A phenylalanine on a helix, with methionines and leucines nearby, marks this site on a DUF2513 domain-containing protein from Pseudomonas. The binder is a nanobody, numbered sequentially along its chain, as is the target. None of these binders has been made or assayed, and both structures and binding effects are predictions.

Target: MVRDKNFAKSILQFVEMHDQSRGVNTDMAKLALINYPAMGDSFNYHLDLLVGGGYLRREFTADHAQSFLLLTWTGHDLLETL

Starting nanobody: QVQLVESGGGLVQAGGSLRLSCAASGFTFSRFAMHWYRQAPGKEREWVAAIDAFGIFTHYADSVKGRFTISRDNAKNTVYLQMNSLKPEDTAVYYCNVKVSSDYTPIGEYWGQGTQVTVSA

This is the structural model for those sequences.
Amino acid sequence: MVRDKNFAKSILQFVEMHDQSRGVNTDMAKLALINYPAMGDSFNYHLDLLVGGGYLRREFTADHAQSFLLLTWTGHDLLETL
Amino acid sequence: QVQLVESGGGLVQAGGSLRLSCAASGFTFSRFAMHWYRQAPGKEREWVAAIDAFGIFTHYADSVKGRFTISRDNAKNTVYLQMNSLKPEDTAVYYCNVKVSSDYTPIGEYWGQGTQVTVSA
Repeated sequence: MVRDKNFAKSILQFVEMHDQSRGVNTDMAKLALINYPAMGDSFNYHLDLLVGGGYLRREFTADHAQSFLLLTWTGHDLLETL
Repeated sequence: QVQLVESGGGLVQAGGSLRLSCAASGFTFSRFAMHWYRQAPGKEREWVAAIDAFGIFTHYADSVKGRFTISRDNAKNTVYLQMNSLKPEDTAVYYCNVKVSSDYTPIGEYWGQGTQVTVSA
């Protein structure tokens, strides 16, 4: 898997645009942004990079059935440079 | 009921253009990515183009890059495929496609009936 900065930007932009009190539902972000089947698991790869880098925070519900994405301070900073 | 209805197909000479439309209903259109696929006689269905929910990011199969443009109008619940510089190998039935879900429901995949595009030499 190779990092795609344009796709990483699209994830950050989606989270910023749809941020609500609980953040953005990860599954709904997938359905909105996973729009080319030939890329395989690219969304999960980039999400892991963005969460691991501290640009997004991923918060699970208590039953772990869903998760939500929150844009961090440094995530906002990164989005401004992309 | 999710419903996708394609239109705009027809017969065109090589080098010509067509614009396909896909009218969508039965789901919140503005929340989901939309796709175009095509299937030529005797071949497997192949992906052609995709557009994200907001119409900001688009992706294309290599065979159509630079010739085809996907767009959407969320106010009209419609996705479009502008096909320019058409070639005989673009001859196929074109389908629009969406994967949708609501809270806690399984993802459903939906297809339209297709619209025939025929490109003569």

At the start, the binder's CDR2 covers target Phe14, Met17, Ala32 and Leu33, while CDR1 meets target Met28 and Leu31. Framework Trp47 rests on the target loop at Tyr36 and Pro37. Each candidate is built from, and compared with, the working design, meaning the best so far.

The first candidate carries H35Q/A50H, and predicted binding is weaker. Binder His35 in CDR1 lies against target Asn35, while Ala50 in CDR2 grazes target Tyr36. The candidate has no reliable pose, so neither the lost ring nor the added one can be singled out.

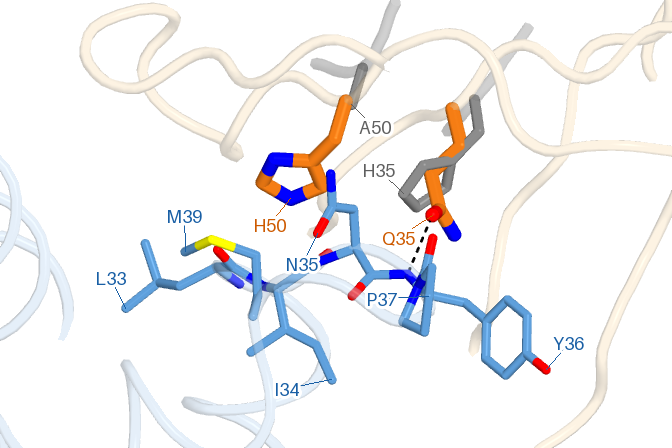
H35Q/A50H near target Asn35 and Tyr36, with old side chains in gray, new ones in orange and target residues in blue. These views use one predicted model apiece and draw its polar contacts as dashes; the text counts only contacts that most of the models share.

A33G, in CDR1, is predicted to impair binding. Binder Ala33 makes a backbone-to-backbone hydrogen bond with target Leu31. Glycine could make the same bond, but its flexibility may loosen that backbone; the modelled placement is too uncertain to tell.

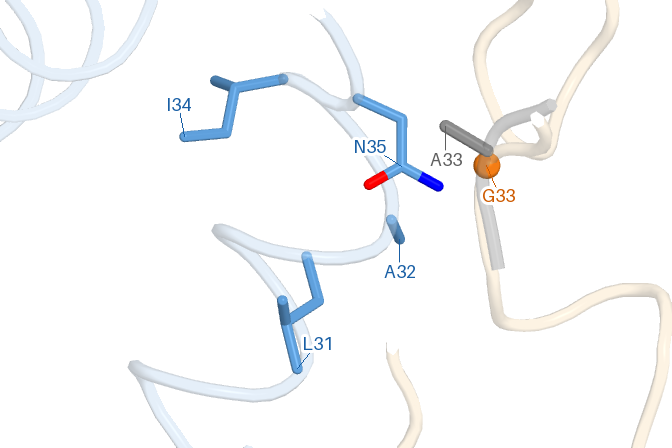
A33G beside target Leu31 and Ala32.

With D52R/F54I/S101M, the candidate comes out behind in the prediction. In CDR2, Asp52 rests on target Leu33 and Phe54 on target Phe14 and Met17; CDR3's Ser101 only brushes target Met28 and Leu31. Charge reversal, branching and added bulk arrive together, with no dependable pose to separate their effects.

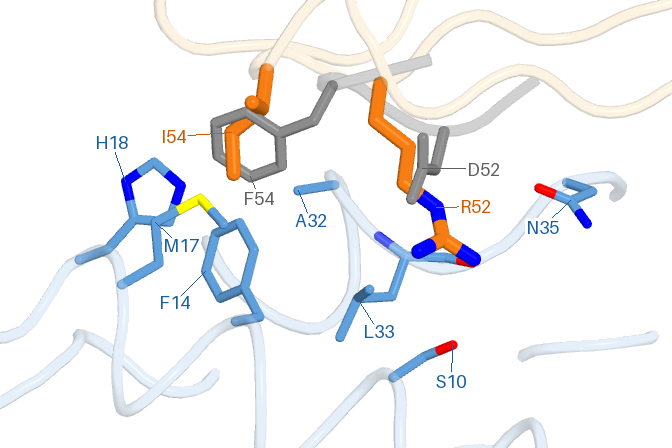
D52R/F54I with target Phe14, Met17 and Leu33.

The pair A33W/D52I is predicted to bind more weakly. A large indole replaces a methyl where the binder's backbone bonds to target Leu31, and the carboxylate beside target Leu33 disappears. Crowding is plausible, though the new contacts are unresolved.

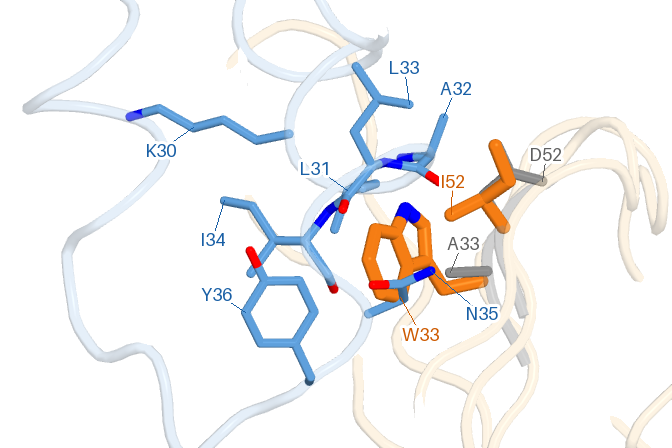
A33W/D52I laid onto the earlier pose, near target Leu31, Ala32 and Leu33.

For F54N/F57I/Y104L, predicted binding is weaker. Binder Phe57 in CDR2 only skims target Asn6 and Ser10, as CDR3's Tyr104 does target Gln66. Polar asparagine at 54 seems a poor cover for target Phe14 and Met17, but no trustworthy pose supports that inference.

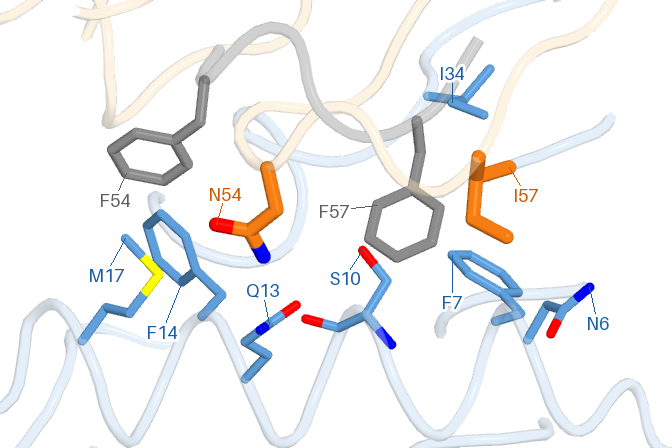
F54N/F57I near target Asn6, Ser10, Phe14 and Met17.

F54M/F57M/Y104G is predicted to bind much more tightly and becomes the working design. Binder Met54 keeps the contacts with target Phe14 and Met17 and adds Ser10 and Gln13. Binder Met57 settles against target Asn6, Phe7 and Met39, with a backbone hydrogen bond to Asn35. Binder Gly104 only grazes target Asp27, Met28 and Leu31. Flexible methionines may follow the helical surface better than rigid rings, although the three replacements share the credit.

The rest of the interface shifts too. Binder Asp52 gains a hydrogen bond to target Ser10, the backbone of binder Ser30 gains one to target His18, and binder Ala53 reaches target Phe14. Target Leu31 loses its bond to binder Ala33 and its contact with binder Ile107.

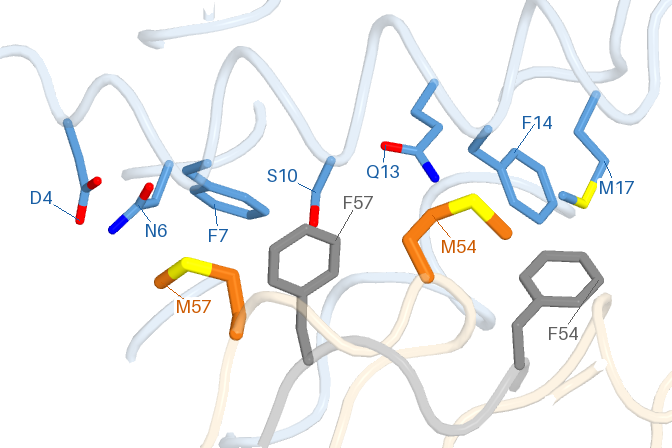
F54M/F57M with target Asn6, Phe7, Ser10, Gln13, Phe14 and Met17.

R31K/A50I/T105S falls far behind in the prediction. CDR1's Arg31 leans on target His18, binder Ala50 now sits against target Asn35, and CDR3's Thr105 has no steady partner. Two replacements are conservative, which makes isoleucine's bulk at 50 the suspect, but no firm pose confirms it.

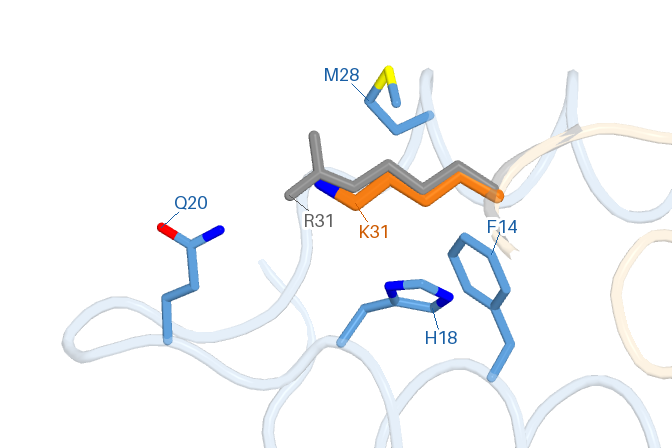
R31K laid onto the earlier pose, near target Phe14 and His18.

D52H/A53W/H59M, all in CDR2, is predicted to impair binding severely. Binder Asp52 bonds to target Ser10, while Ala53 fits against target Phe14 and Ala32 and shares a backbone hydrogen bond with the latter. Binder His59 bonds to target Asn35 and touches Tyr36 and Met39. The candidate cannot be placed reliably; changing both polar partners while enlarging a closely fitted residue probably asks too much.

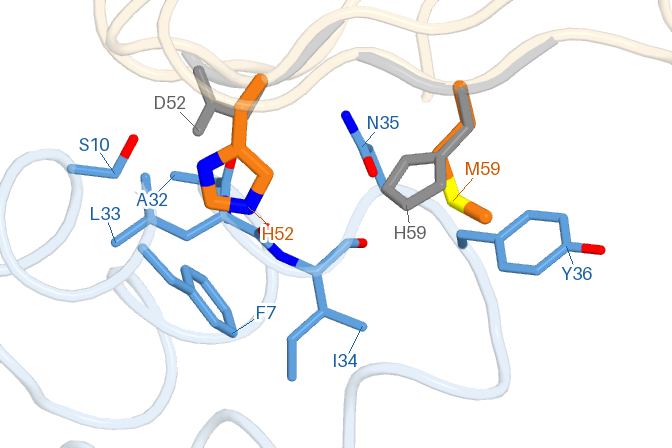
D52H/H59M laid onto the earlier pose, with target Ser10, Leu33, Asn35 and Tyr36.

Predicted binding is much weaker with M57S/H59L, and the pose is again uncertain. Serine is probably too short to span target Asn6, Phe7 and Met39 as binder Met57 does. Leucine cannot supply a side-chain hydrogen bond to target Asn35. Either change could be responsible.

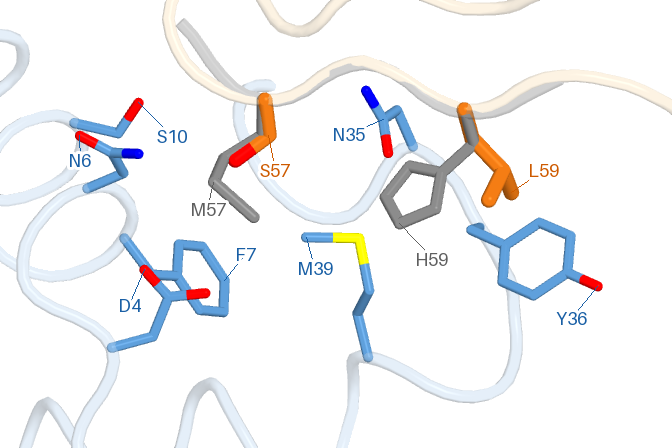
M57S/H59L laid onto the earlier pose, near target Phe7, Asn35 and Met39.

The CDR3 candidate S101V/S102T/T105S comes out behind in the prediction. Binder Val101 rests on target Leu31, which serine only brushed, while positions 102 and 105 have no lasting target contact before or after. The added hydrophobic contact does not explain the loss.

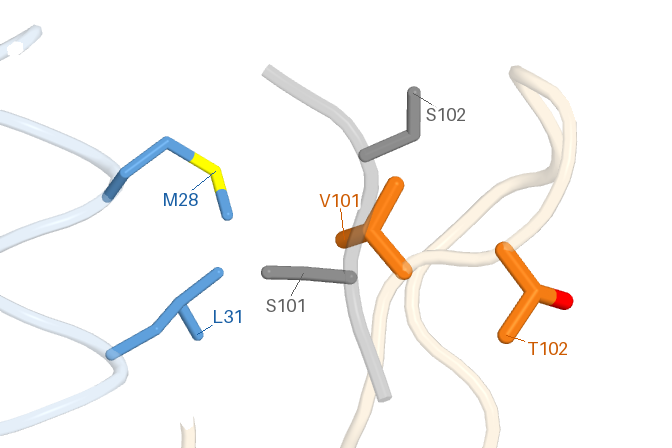
S101V/S102T near target Met28 and Leu31.

R31K/A33G is predicted to bind more tightly, and both replacements are carried forward. Binder Lys31 lies on target His18 as arginine did. Binder Gly33 grazes only target Ala32, where alanine also grazed Leu31 and Asn35. These contacts hardly account for the gain. A33G alone was predicted to impair the starting design, but the backbone bond at 33 has since gone, so flexibility may now cost less. Lysine may also be responsible.

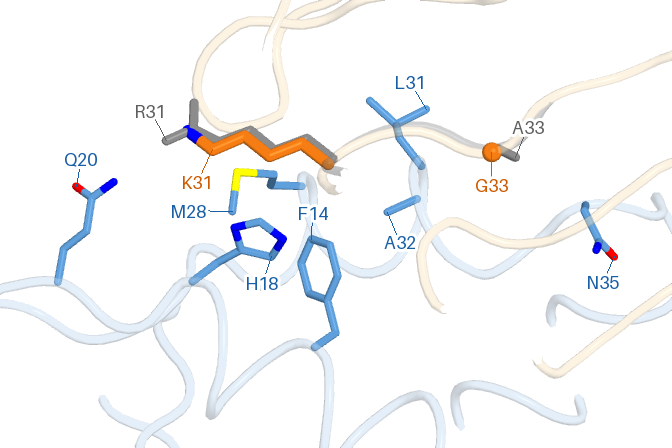
R31K/A33G with target His18, Leu31, Ala32 and Asn35.

With G108T in CDR3, predicted binding is stronger, and threonine joins the working design. Neither residue holds a target contact. Threonine restricts the backbone more than glycine and might steady the loop, but the interface itself offers no explanation.

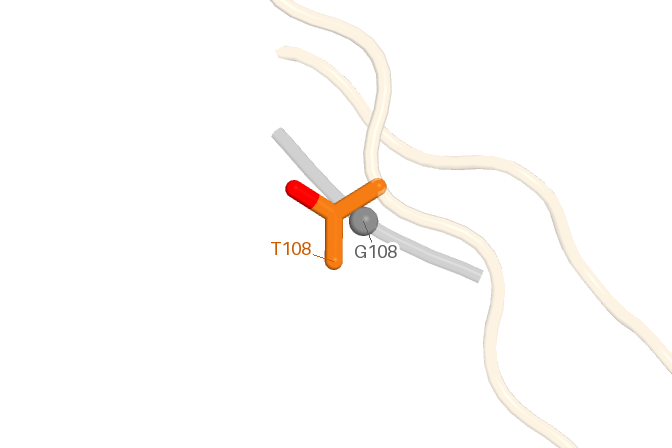
G108T, with no target residue close enough to be drawn.

A53G/S101A is predicted to bind far more weakly and yields no convincing pose. Binder Ala53 loses the methyl that meets target Phe14 and Ala32, and its hydrogen-bonded backbone gains freedom. That seems more serious than removing a hydroxyl from peripheral Ser101, though neither is tested alone.

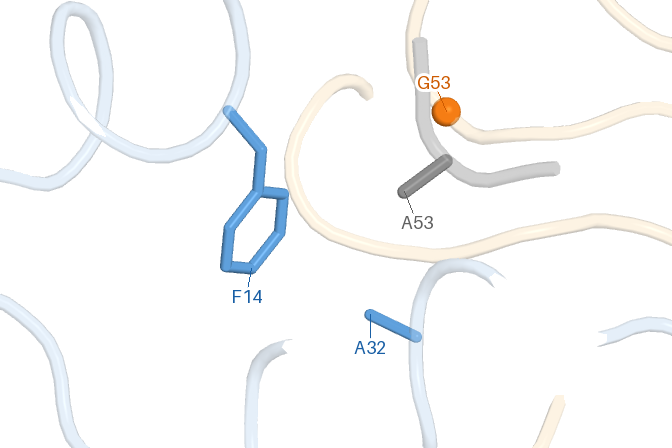
A53G beside target Phe14 and Ala32.

S101D is predicted to impair binding. Where binder Ser101 skims target Met28 and Leu31, aspartate presses on Leu31. A carboxylate against leucine may be costly, but the valine candidate also fell behind, so this position may simply have little use for a larger side chain.

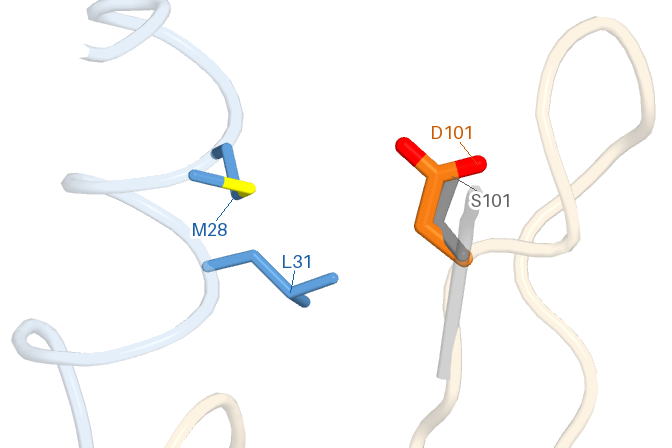
S101D beside target Met28 and Leu31.

F32Y/G33N, in CDR1, comes out far behind in the prediction. Binder Phe32 covers target Met28 and Leu31, and Gly33 passes near target Ala32. Both replacements add polarity and bulk against a nonpolar patch, a likely mismatch, although the candidate's placement is unresolved.

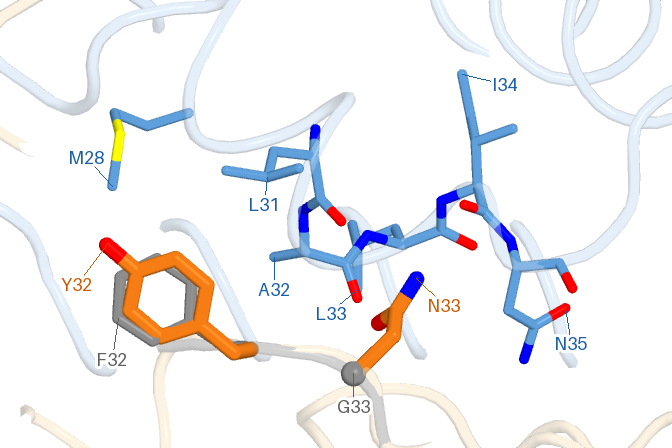
F32Y/G33N laid onto the earlier pose, with target Met28, Leu31 and Ala32.

For F32T/D103W/I107F, predicted binding is much weaker. Threonine removes the binder's ring from target Met28 and Leu31. In CDR3, large aromatics replace Asp103, which skirts target Asn25, Met28 and Gln66, and Ile107, which is back against target Leu31. Without a credible pose, the three effects stay entangled.

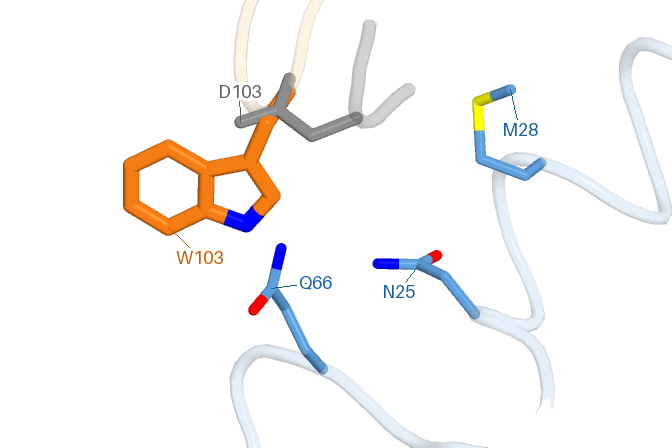
D103W laid onto the earlier pose, near target Asn25, Met28 and Gln66.

F32I alone is predicted to bind much more weakly. Binder Phe32 lies on target Met28 and Leu31, whereas isoleucine keeps no steady contact. Hydrophobicity is apparently insufficient here: the patch seems to need the reach and flat face of the phenyl ring.

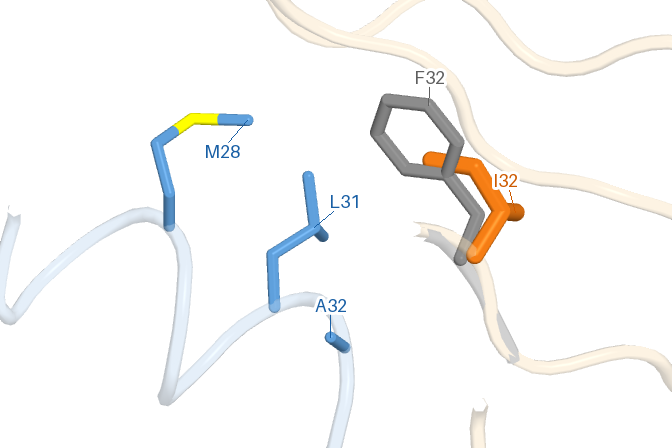
F32I with target Met28, Leu31 and Ala32.

S30Y, in CDR1, comes out behind in the prediction. Binder Tyr30 retains serine's backbone hydrogen bond to target His18 and adds packing against Met17 and His18. The contacts alone do not explain why this larger footprint loses.

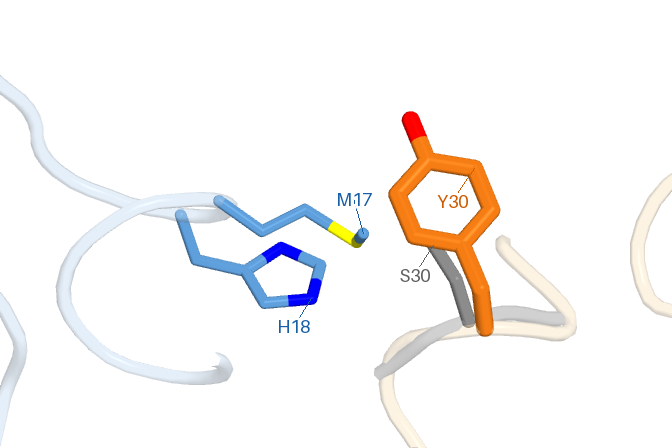
S30Y beside target Met17 and His18.

The best design overall carries R31K/A33G/F54M/F57M/Y104G/G108T. It is predicted to bind far more tightly than the start, with a confidently modelled interface.

Final nanobody: QVQLVESGGGLVQAGGSLRLSCAASGFTFSKFGMHWYRQAPGKEREWVAAIDAMGIMTHYADSVKGRFTISRDNAKNTVYLQMNSLKPEDTAVYYCNVKVSSDGTPITEYWGQGTQVTVSA

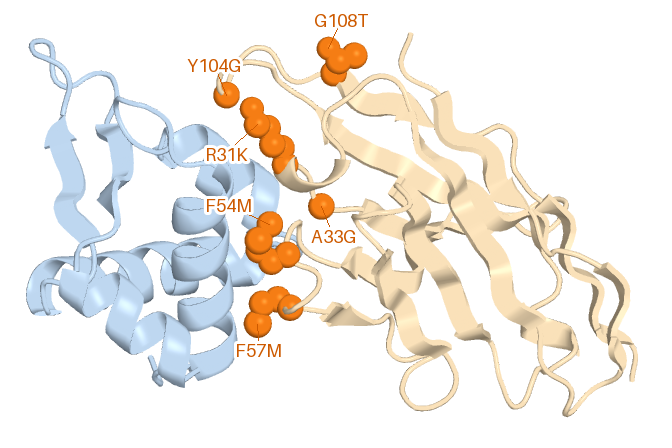
The whole final complex, with the target in pale blue, the binder in pale orange and side chains that differ from the start as orange spheres.

For this target, the predictions favor an interface carried by CDR2 and supported by CDR1. Flexible, nonpolar methionines suit binder position 54, over target Phe14 and Met17, and position 57, against target Phe7 and Met39; they arrived together with Gly104. Phenylalanine at binder position 32, over target Met28 and Leu31, is the clearest individual preference. The favored design keeps a small Ala53 against target Phe14 and Ala32, with Asp52 and His59 as hydrogen-bonding partners for target Ser10 and Asn35, though all three were only changed in combinations.

Around this core, binder Ser30 and Lys31 meet target His18, and binder His35 and Ala50 flank target Asn35. Binder Trp47 covers target Tyr36, Ile56 lies along target Asn6, Lys9 and Ser10, and Ile107 touches target Leu31. Threonine is preferred to glycine at binder position 108 despite making no steady contact.

The predictions argue against removing the ring at binder position 32 and, less directly, against bulk at 33, 50 or 53 and loss of the polar partners at 52 and 59. They also discourage enlarging Ser30 or Ser101, where extra contact came with weaker predicted binding.